The target is the HTH araC/xylS-type domain of the F1 operon positive regulatory protein from Yersinia pestis.

Target sequence: NSIIQYIEENLESKFINIDCLVLYSGFSRRYLQISFKEYVGMPIGTYIRVRRASRAAALLRLTRLTIIEISAKLFYDSQQTFTREFKKIFGYTPRQYRMI

Starting nanobody, numbered sequentially along its chain: EVQLVESGGGVVQPGGSLRLSCAASGFTVSVSAMYWYRQAAGIERELIASIGFFGSTYYVDSVKGRFTISRDNSENTMYLQMNSLRAEDTGLYYCAKSKFYAGSARGPDEEDLYWGQGTLVTVSS

Predicted complex (target, then binder):
Amino acid sequence: NSIIQYIEENLESKFINIDCLVLYSGFSRRYLQISFKEYVGMPIGTYIRVRRASRAAALLRLTRLTIIEISAKLFYDSQQTFTREFKKIFGYTPRQYRMI
Amino acid sequence: EVQLVESGGGVVQPGGSLRLSCAASGFTVSVSAMYWYRQAAGIERELIASIGFFGSTYYVDSVKGRFTISRDNSENTMYLQMNSLRAEDTGLYYCAKSKFYAGSARGPDEEDLYWGQGTLVTVSS
Repeated sequence: NSIIQYIEENLESKFINIDCLVLYSGFSRRYLQISFKEYVGMPIGTYIRVRRASRAAALLRLTRLTIIEISAKLFYDSQQTFTREFKKIFGYTPRQYRMI
Repeated sequence: EVQLVESGGGVVQPGGSLRLSCAASGFTVSVSAMYWYRQAAGIERELIASIGFFGSTYYVDSVKGRFTISRDNSENTMYLQMNSLRAEDTGLYYCAKSKFYAGSARGPDEEDLYWGQGTLVTVSS
């Protein structure tokens, strides 16, 4: 799926949201939302947030980057936003996740 | 409502094979962190295998190389293929789903899981 590949390839290059995907694909917002949910089984916005947090999880385990550096690298609005979103998705704060 | 229904358990001789199924409803298996646990008599449930949101898998050493976890989107079902079964594999097998999207590869706290009812596997000569 080219949308999924585009998301994965660009998580560290720019802020990815549905508007980026509309521009990239040429499909309408509504078509993207409906077709992605049908194909993948979850809303495209949710998928992006989970994918971004999962890339953060990899960085937490495989690198020595600080929480602030990871937040910036993945284009979160702030470290606080990153921590809140990460905990919602994984059940641990980024600091906790790194220690387990 | 999240529901998990295990099936495929039974009696098998040592060295034999079984395939367990976990039919899911209320969520999409292919984008969920999911787990297989087993419980032998008198022992706490133990994690034996997991499959993550993006498909990565983890196995405990006692089953690595013998058991394979997989998912089927078309049937919204997770599987555990168990080969080269041993007497110590006897127990009640549970599938579980993380209450969080991503979960831990080595299993979250049991309170953070939705559980099935279990399916019995007996390995005896």

All structures and binding outcomes here are computational estimates, and none has been measured.

What happens when the starting nanobody takes F54W in CDR2 and A102W in CDR3?

The mutant is predicted to bind far worse. Originally, binder F54 rests against target Y47, V50, R51 and S54, while binder A102 touches target F90 and shares a backbone hydrogen bond with I89. With both tryptophans, no reliable pose emerges. Crowding against the target's helices is plausible, but neither swap can be blamed alone.

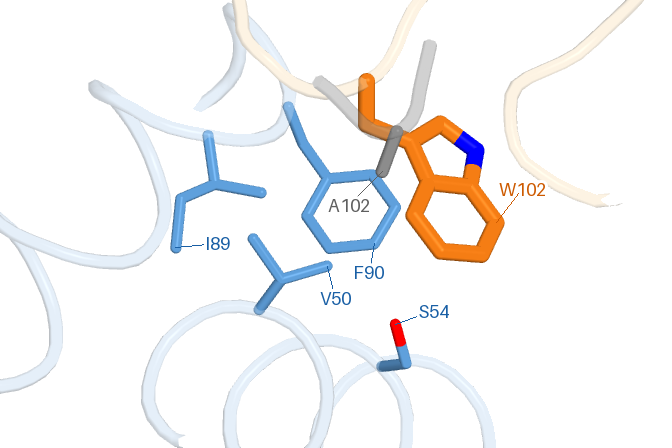
A102W beside target V50, S54, I89 and F90, with the old side chain gray, the new one orange and target residues blue. The close-ups each come from a single predicted structure, whose polar contacts are dashed; a bond that most other predictions lack is treated as absent in the text.

How does the starting design respond to F53L, Y101L and D112N?

Predicted affinity falls. Binder F53 normally meets target M42, Y47 and V50, and binder Y101 lies against target M42, T46, V50 and I89, also hydrogen-bonding to the I89 backbone. Binder D112 has no lasting contact. The mutant cannot be placed with confidence, so it is only an inference that two leucines cover this largely nonpolar surface less well than two rings.

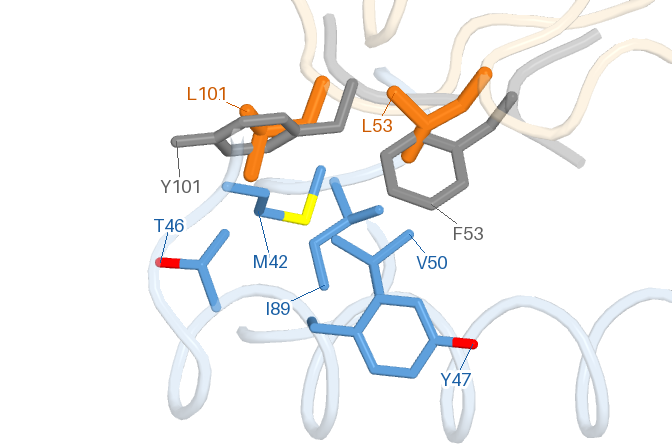
Y101L and F53L with target M42, T46, Y47, V50 and I89.

What does G103F, in CDR3, do on its own?

It is predicted to be very harmful. The glycine only grazes target I89 and F90, and the phenylalanine version has no dependable pose. Glycine fits tight spaces and allows backbone angles that other residues resist, and the loop may need either property here.

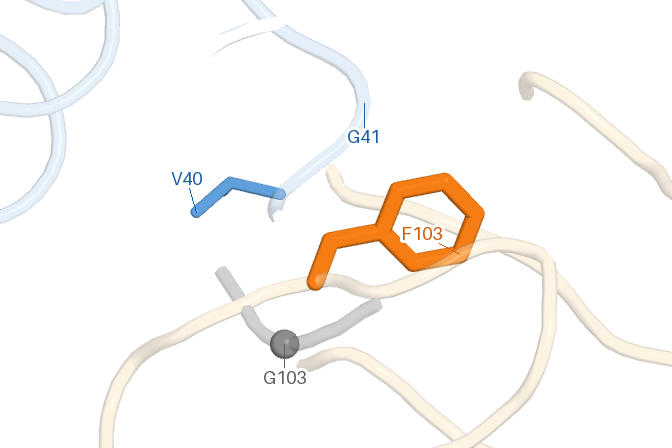
G103F near target V40 and G41, with the old binder laid onto the new pose.

How do S30G and A33G, both in CDR1, affect binding?

This mutant is predicted to bind more weakly, so the start remains the running best. Binder S30 just brushes target V40, and binder A33 makes no consistent contact. The mutant's placement is uncertain and the old contacts explain little, though extra glycines might loosen the loop.

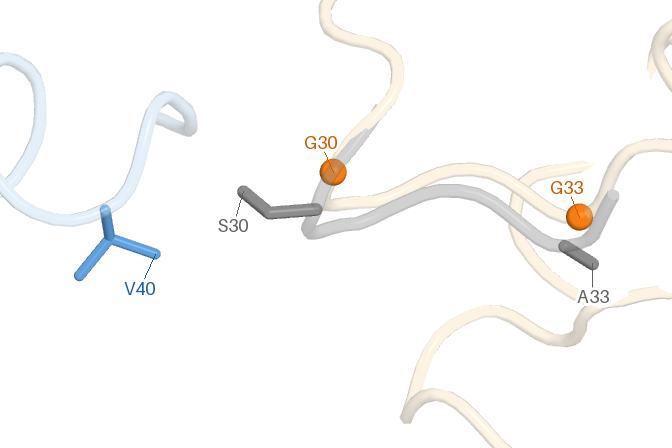
S30G and A33G with target V40.

What follows from A102L alone?

Predicted affinity rises, and this mutant becomes the running best. Leucine keeps alanine's backbone hydrogen bond to target I89 and its contact with F90, while adding packing against target V50, S54 and I89. Elsewhere, binder V31 gains target V40, and binder F54 loses target V50. The longer nonpolar side chain seems to fill available space, at least with these neighbors.

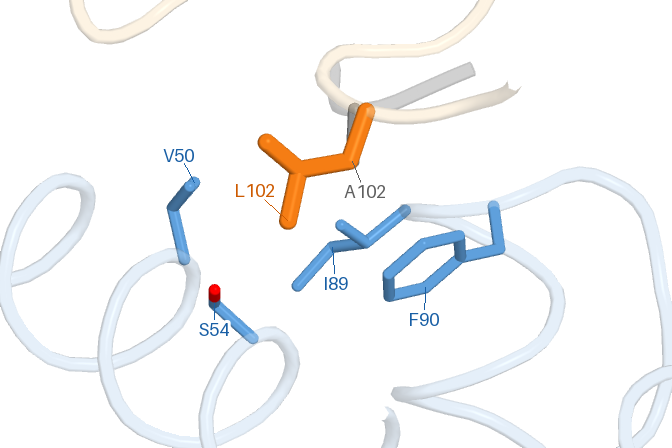
A102L among target V50, S54, I89 and F90.

What if the new running best takes F53L and F100Y, with L102A restoring alanine?

The combination is predicted to bind worse. Binder L53 retains target M42 and V50 but loses Y47, and binder A102 gives up leucine's extra packing. Binder Y100 sits against target F90 and G91, as phenylalanine did. In CDR1, T28 lets go of target G41 and V31 of target M42, while CDR3's R106 approaches the likewise positive target R61. Any of these changes could contribute.

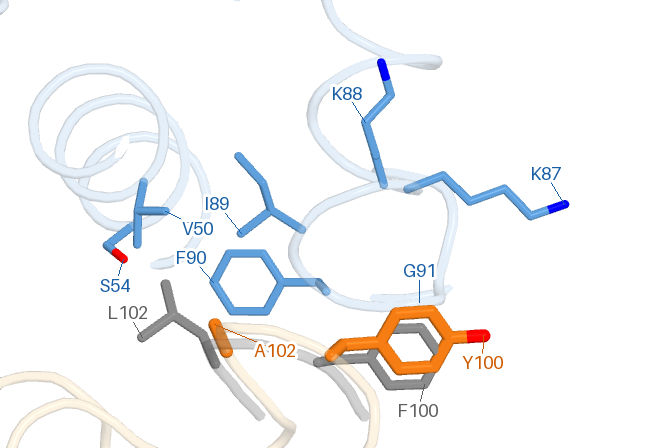
F100Y and L102A with target V50, S54, K87, K88, I89, F90 and G91.

How do F53L and F100Y fare when binder L102 stays?

Predicted affinity falls steeply. In the running best, binder F53 covers target M42, Y47 and V50, and binder F100 meets target F90 and G91, but the mutant offers no trustworthy pose for comparison. The same pair costs less alongside A102, which suggests that leucine's benefit at binder position 102 depends on its surroundings.

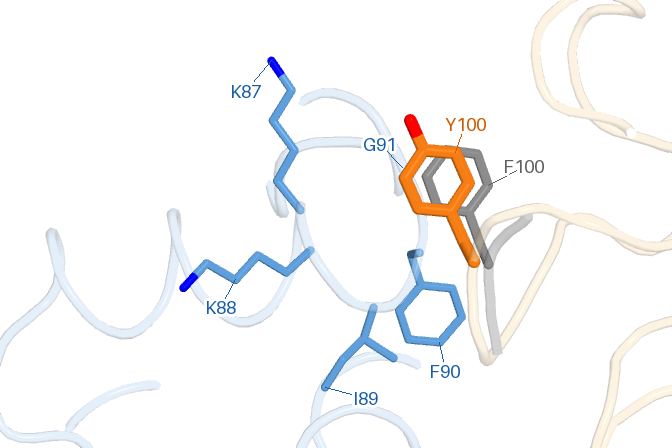
F100Y beside target K87, K88, I89, F90 and G91.

What comes of combining F100Y, L102A and S104P in CDR3?

The mutant is predicted to bind more tightly, and all three swaps carry forward. Binder S104 had no stable contact, whereas P104 nestles against target Y92 and I100, and binder D109 gains a backbone hydrogen bond to target Y92. Binder Y100 keeps target F90 and G91, and binder A102 keeps its bond to target I89. Binder F54 regains target V50, although T28 loses target G41 and V31 loses target V40. Proline may both stiffen the loop and supply a nonpolar surface, but no mutant isolates its contribution.

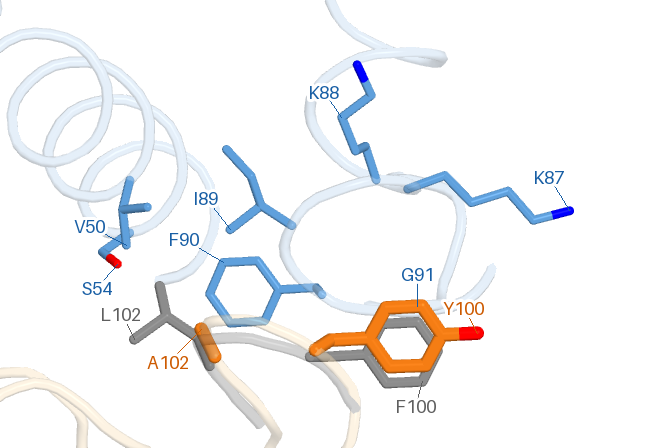
F100Y and L102A alongside target V50, S54, K87, K88, I89, F90 and G91.

What is the effect of G103A on this running best?

The swap is predicted to be harmful. Alanine, like glycine, only skims target F90, but the hydrogen bond from binder D109 to target Y92 disappears. Even a methyl group may alter the loop's shape enough to disturb a contact several residues away.

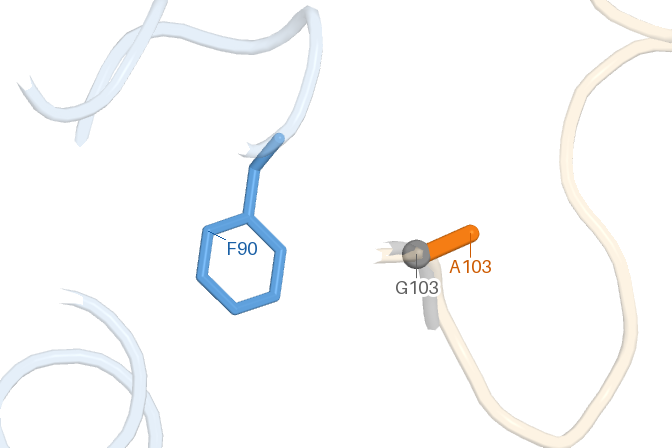
G103A next to target F90.

How does the design fare with G52S and F53L, neighbors in CDR2?

It is predicted to bind better, making this the running best. Binder position 52 has no regular target contact as either glycine or serine, and binder L53 touches only target V50, giving up M42 and Y47. The contacts do not explain the gain. Serine might steady the loop, but neither swap is tested alone, and the earlier combinations containing F53L all lowered predicted affinity.

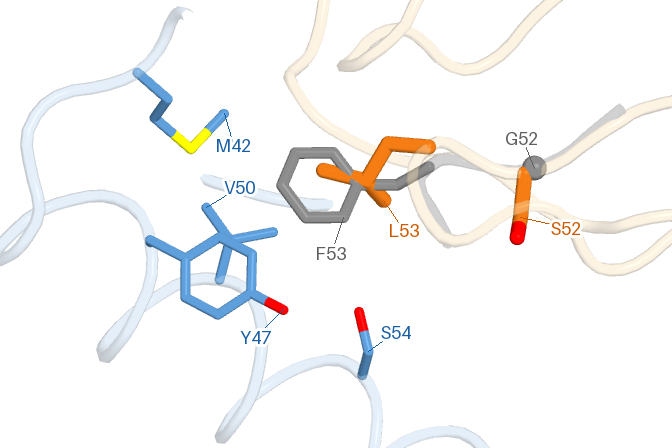
F53L and G52S with target M42, Y47, V50 and S54.

With binder S52 and L53 in place, what does G103A do?

Predicted affinity falls sharply. The faint contact with target F90 is unchanged, but binder D109 again loses its bond to target Y92, and binder Y101 also stops packing against target I89. Together with G103F, the alanine results suggest that CDR3 relies on this glycine to position other residues.

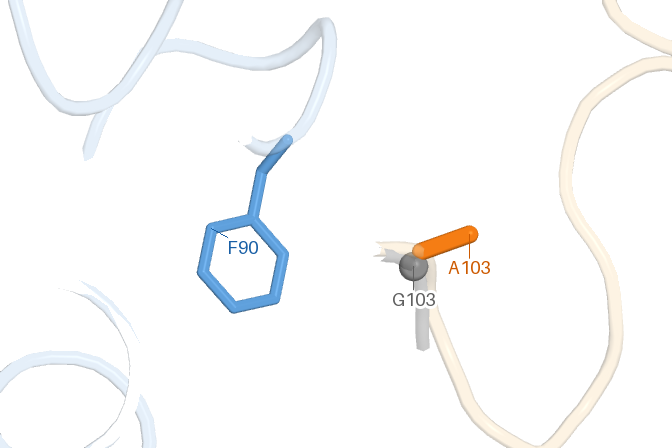
G103A shown with target F90.

What happens with A102V and D109N together?

The mutant is predicted to bind far more weakly. Beforehand, binder A102 bonds to target I89 and touches F90, while binder D109 bonds to target Y92. Afterward, no convincing pose is found. Valine branches close to the backbone and may fit awkwardly, while asparagine removes a charge, but their effects cannot be separated.

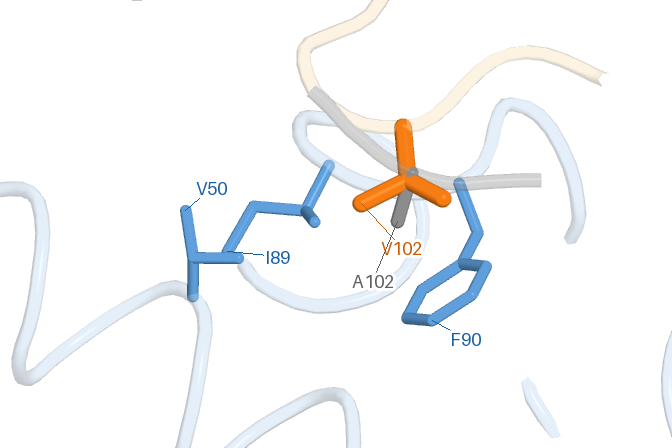
A102V with target V50, I89 and F90.

Where do V31L, A102L and G103A take the running best?

They are predicted to be very harmful together. Binder L31 trades valine's contacts with target V40 and M42 for G41, and binder A103 still only grazes target F90. Binder L102 reaches target V50, A53, S54, I89 and F90, and binder Y100 gains target I89. Yet in CDR2, L53 loses target V50, and F54 loses target Y47 and S54. Extra packing in one loop may come at another's expense, though G103A alone is already very costly here.

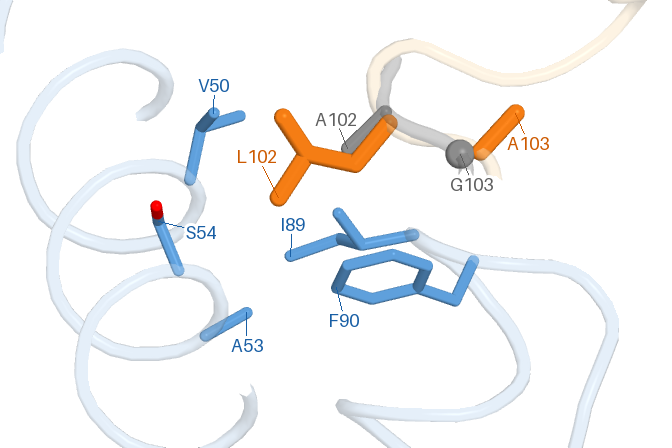
A102L and G103A among target V50, A53, S54, I89 and F90.

What results from pairing V29I with Y100F?

This mutant is predicted to bind worse. Binder position 29 has no persistent contact either way, and both rings at binder position 100 lie against target F90 and G91. Binder V31 gains target G41, but binder P104 loses target Y92. That loss may matter, although it cannot be assigned to either the missing hydroxyl or the larger CDR1 residue.

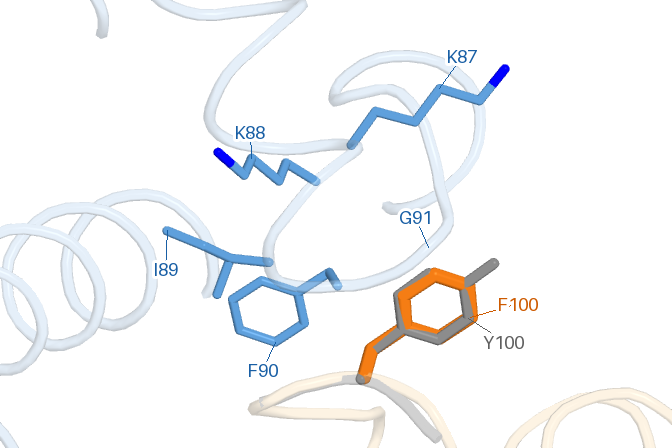
Y100F beside target K87, K88, I89, F90 and G91.

How does the nanobody respond to L53I and Y101N?

Its predicted affinity falls a long way. In the running best, binder L53 touches target V50, and binder Y101 spans target M42, T46, V50 and I89. The mutant's binding position is unresolved. A small, polar asparagine is probably a poor substitute for a broad ring on this surface, though isoleucine may contribute too.

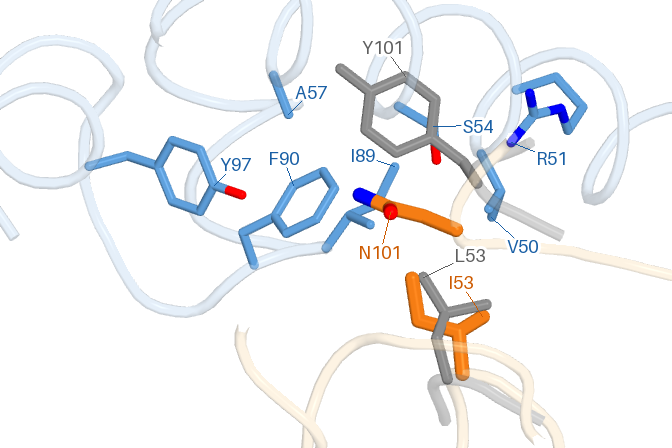
Y101N and L53I with target V50, R51, S54, A57, I89, F90 and Y97, with the old binder laid onto the new pose.

What do Y101S, G103W and D109V do as a set?

The mutant is predicted to bind much more weakly, leaving the running best unchanged. The swaps remove the ring covering target M42, T46, V50 and I89, replace the glycine near target F90 with a bulky residue, and alter the residue bonded to target Y92. No credible pose remains to show which matters most.

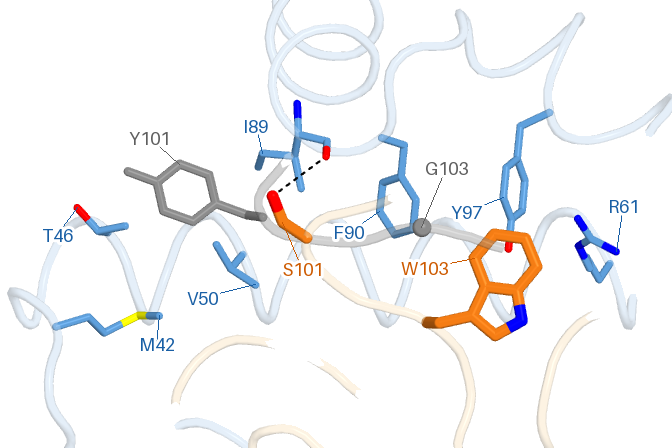
Y101S and G103W with target M42, T46, V50, R61, I89, F90 and Y97.

The best design overall carries G52S, F53L, F100Y and S104P, with position 102 back at its original alanine. It is predicted to bind far better than the start, and its interface is modelled with moderate confidence.

Final sequence: EVQLVESGGGVVQPGGSLRLSCAASGFTVSVSAMYWYRQAAGIERELIASISLFGSTYYVDSVKGRFTISRDNSENTMYLQMNSLRAEDTGLYYCAKSKYYAGPARGPDEEDLYWGQGTLVTVSS

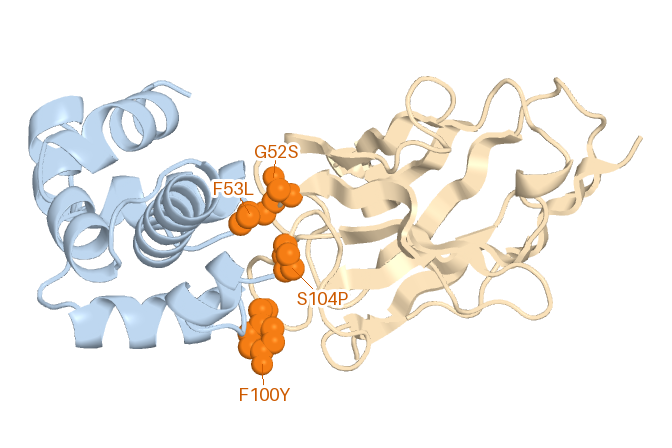
The whole final complex, with the target pale blue, the binder pale orange and side chains that differ from the start as orange spheres.

For this target, the predictions favor aromatic and nonpolar side chains supported by backbone hydrogen bonds. Binder F54 covers target Y47, V50, R51 and S54, while binder Y101 covers target M42, T46, V50 and I89. Both are best kept, although each is replaced only alongside other swaps. Binder Y101 and A102 bond to the backbone of target I89, and binder Y100 lays its ring against target F90 and G91. Smaller nonpolar residues complete this surface, with binder V31 on target V40 and M42, and binder L53, favored together with S52, on target V50.

Further along CDR3, the predictions favor proline at 104, which meets target Y92, Y97 and I100 in the final model, and retaining D109 with its backbone bond to target Y92. Alanine suits binder position 102 in the best design, while leucine helps only in the starting background. The clearest thing to avoid is replacing binder G103, where even alanine lowers predicted affinity. The predictions also disfavor combinations that strip the ring from binder position 101, put tryptophans at 54 and 102, or add glycines to CDR1.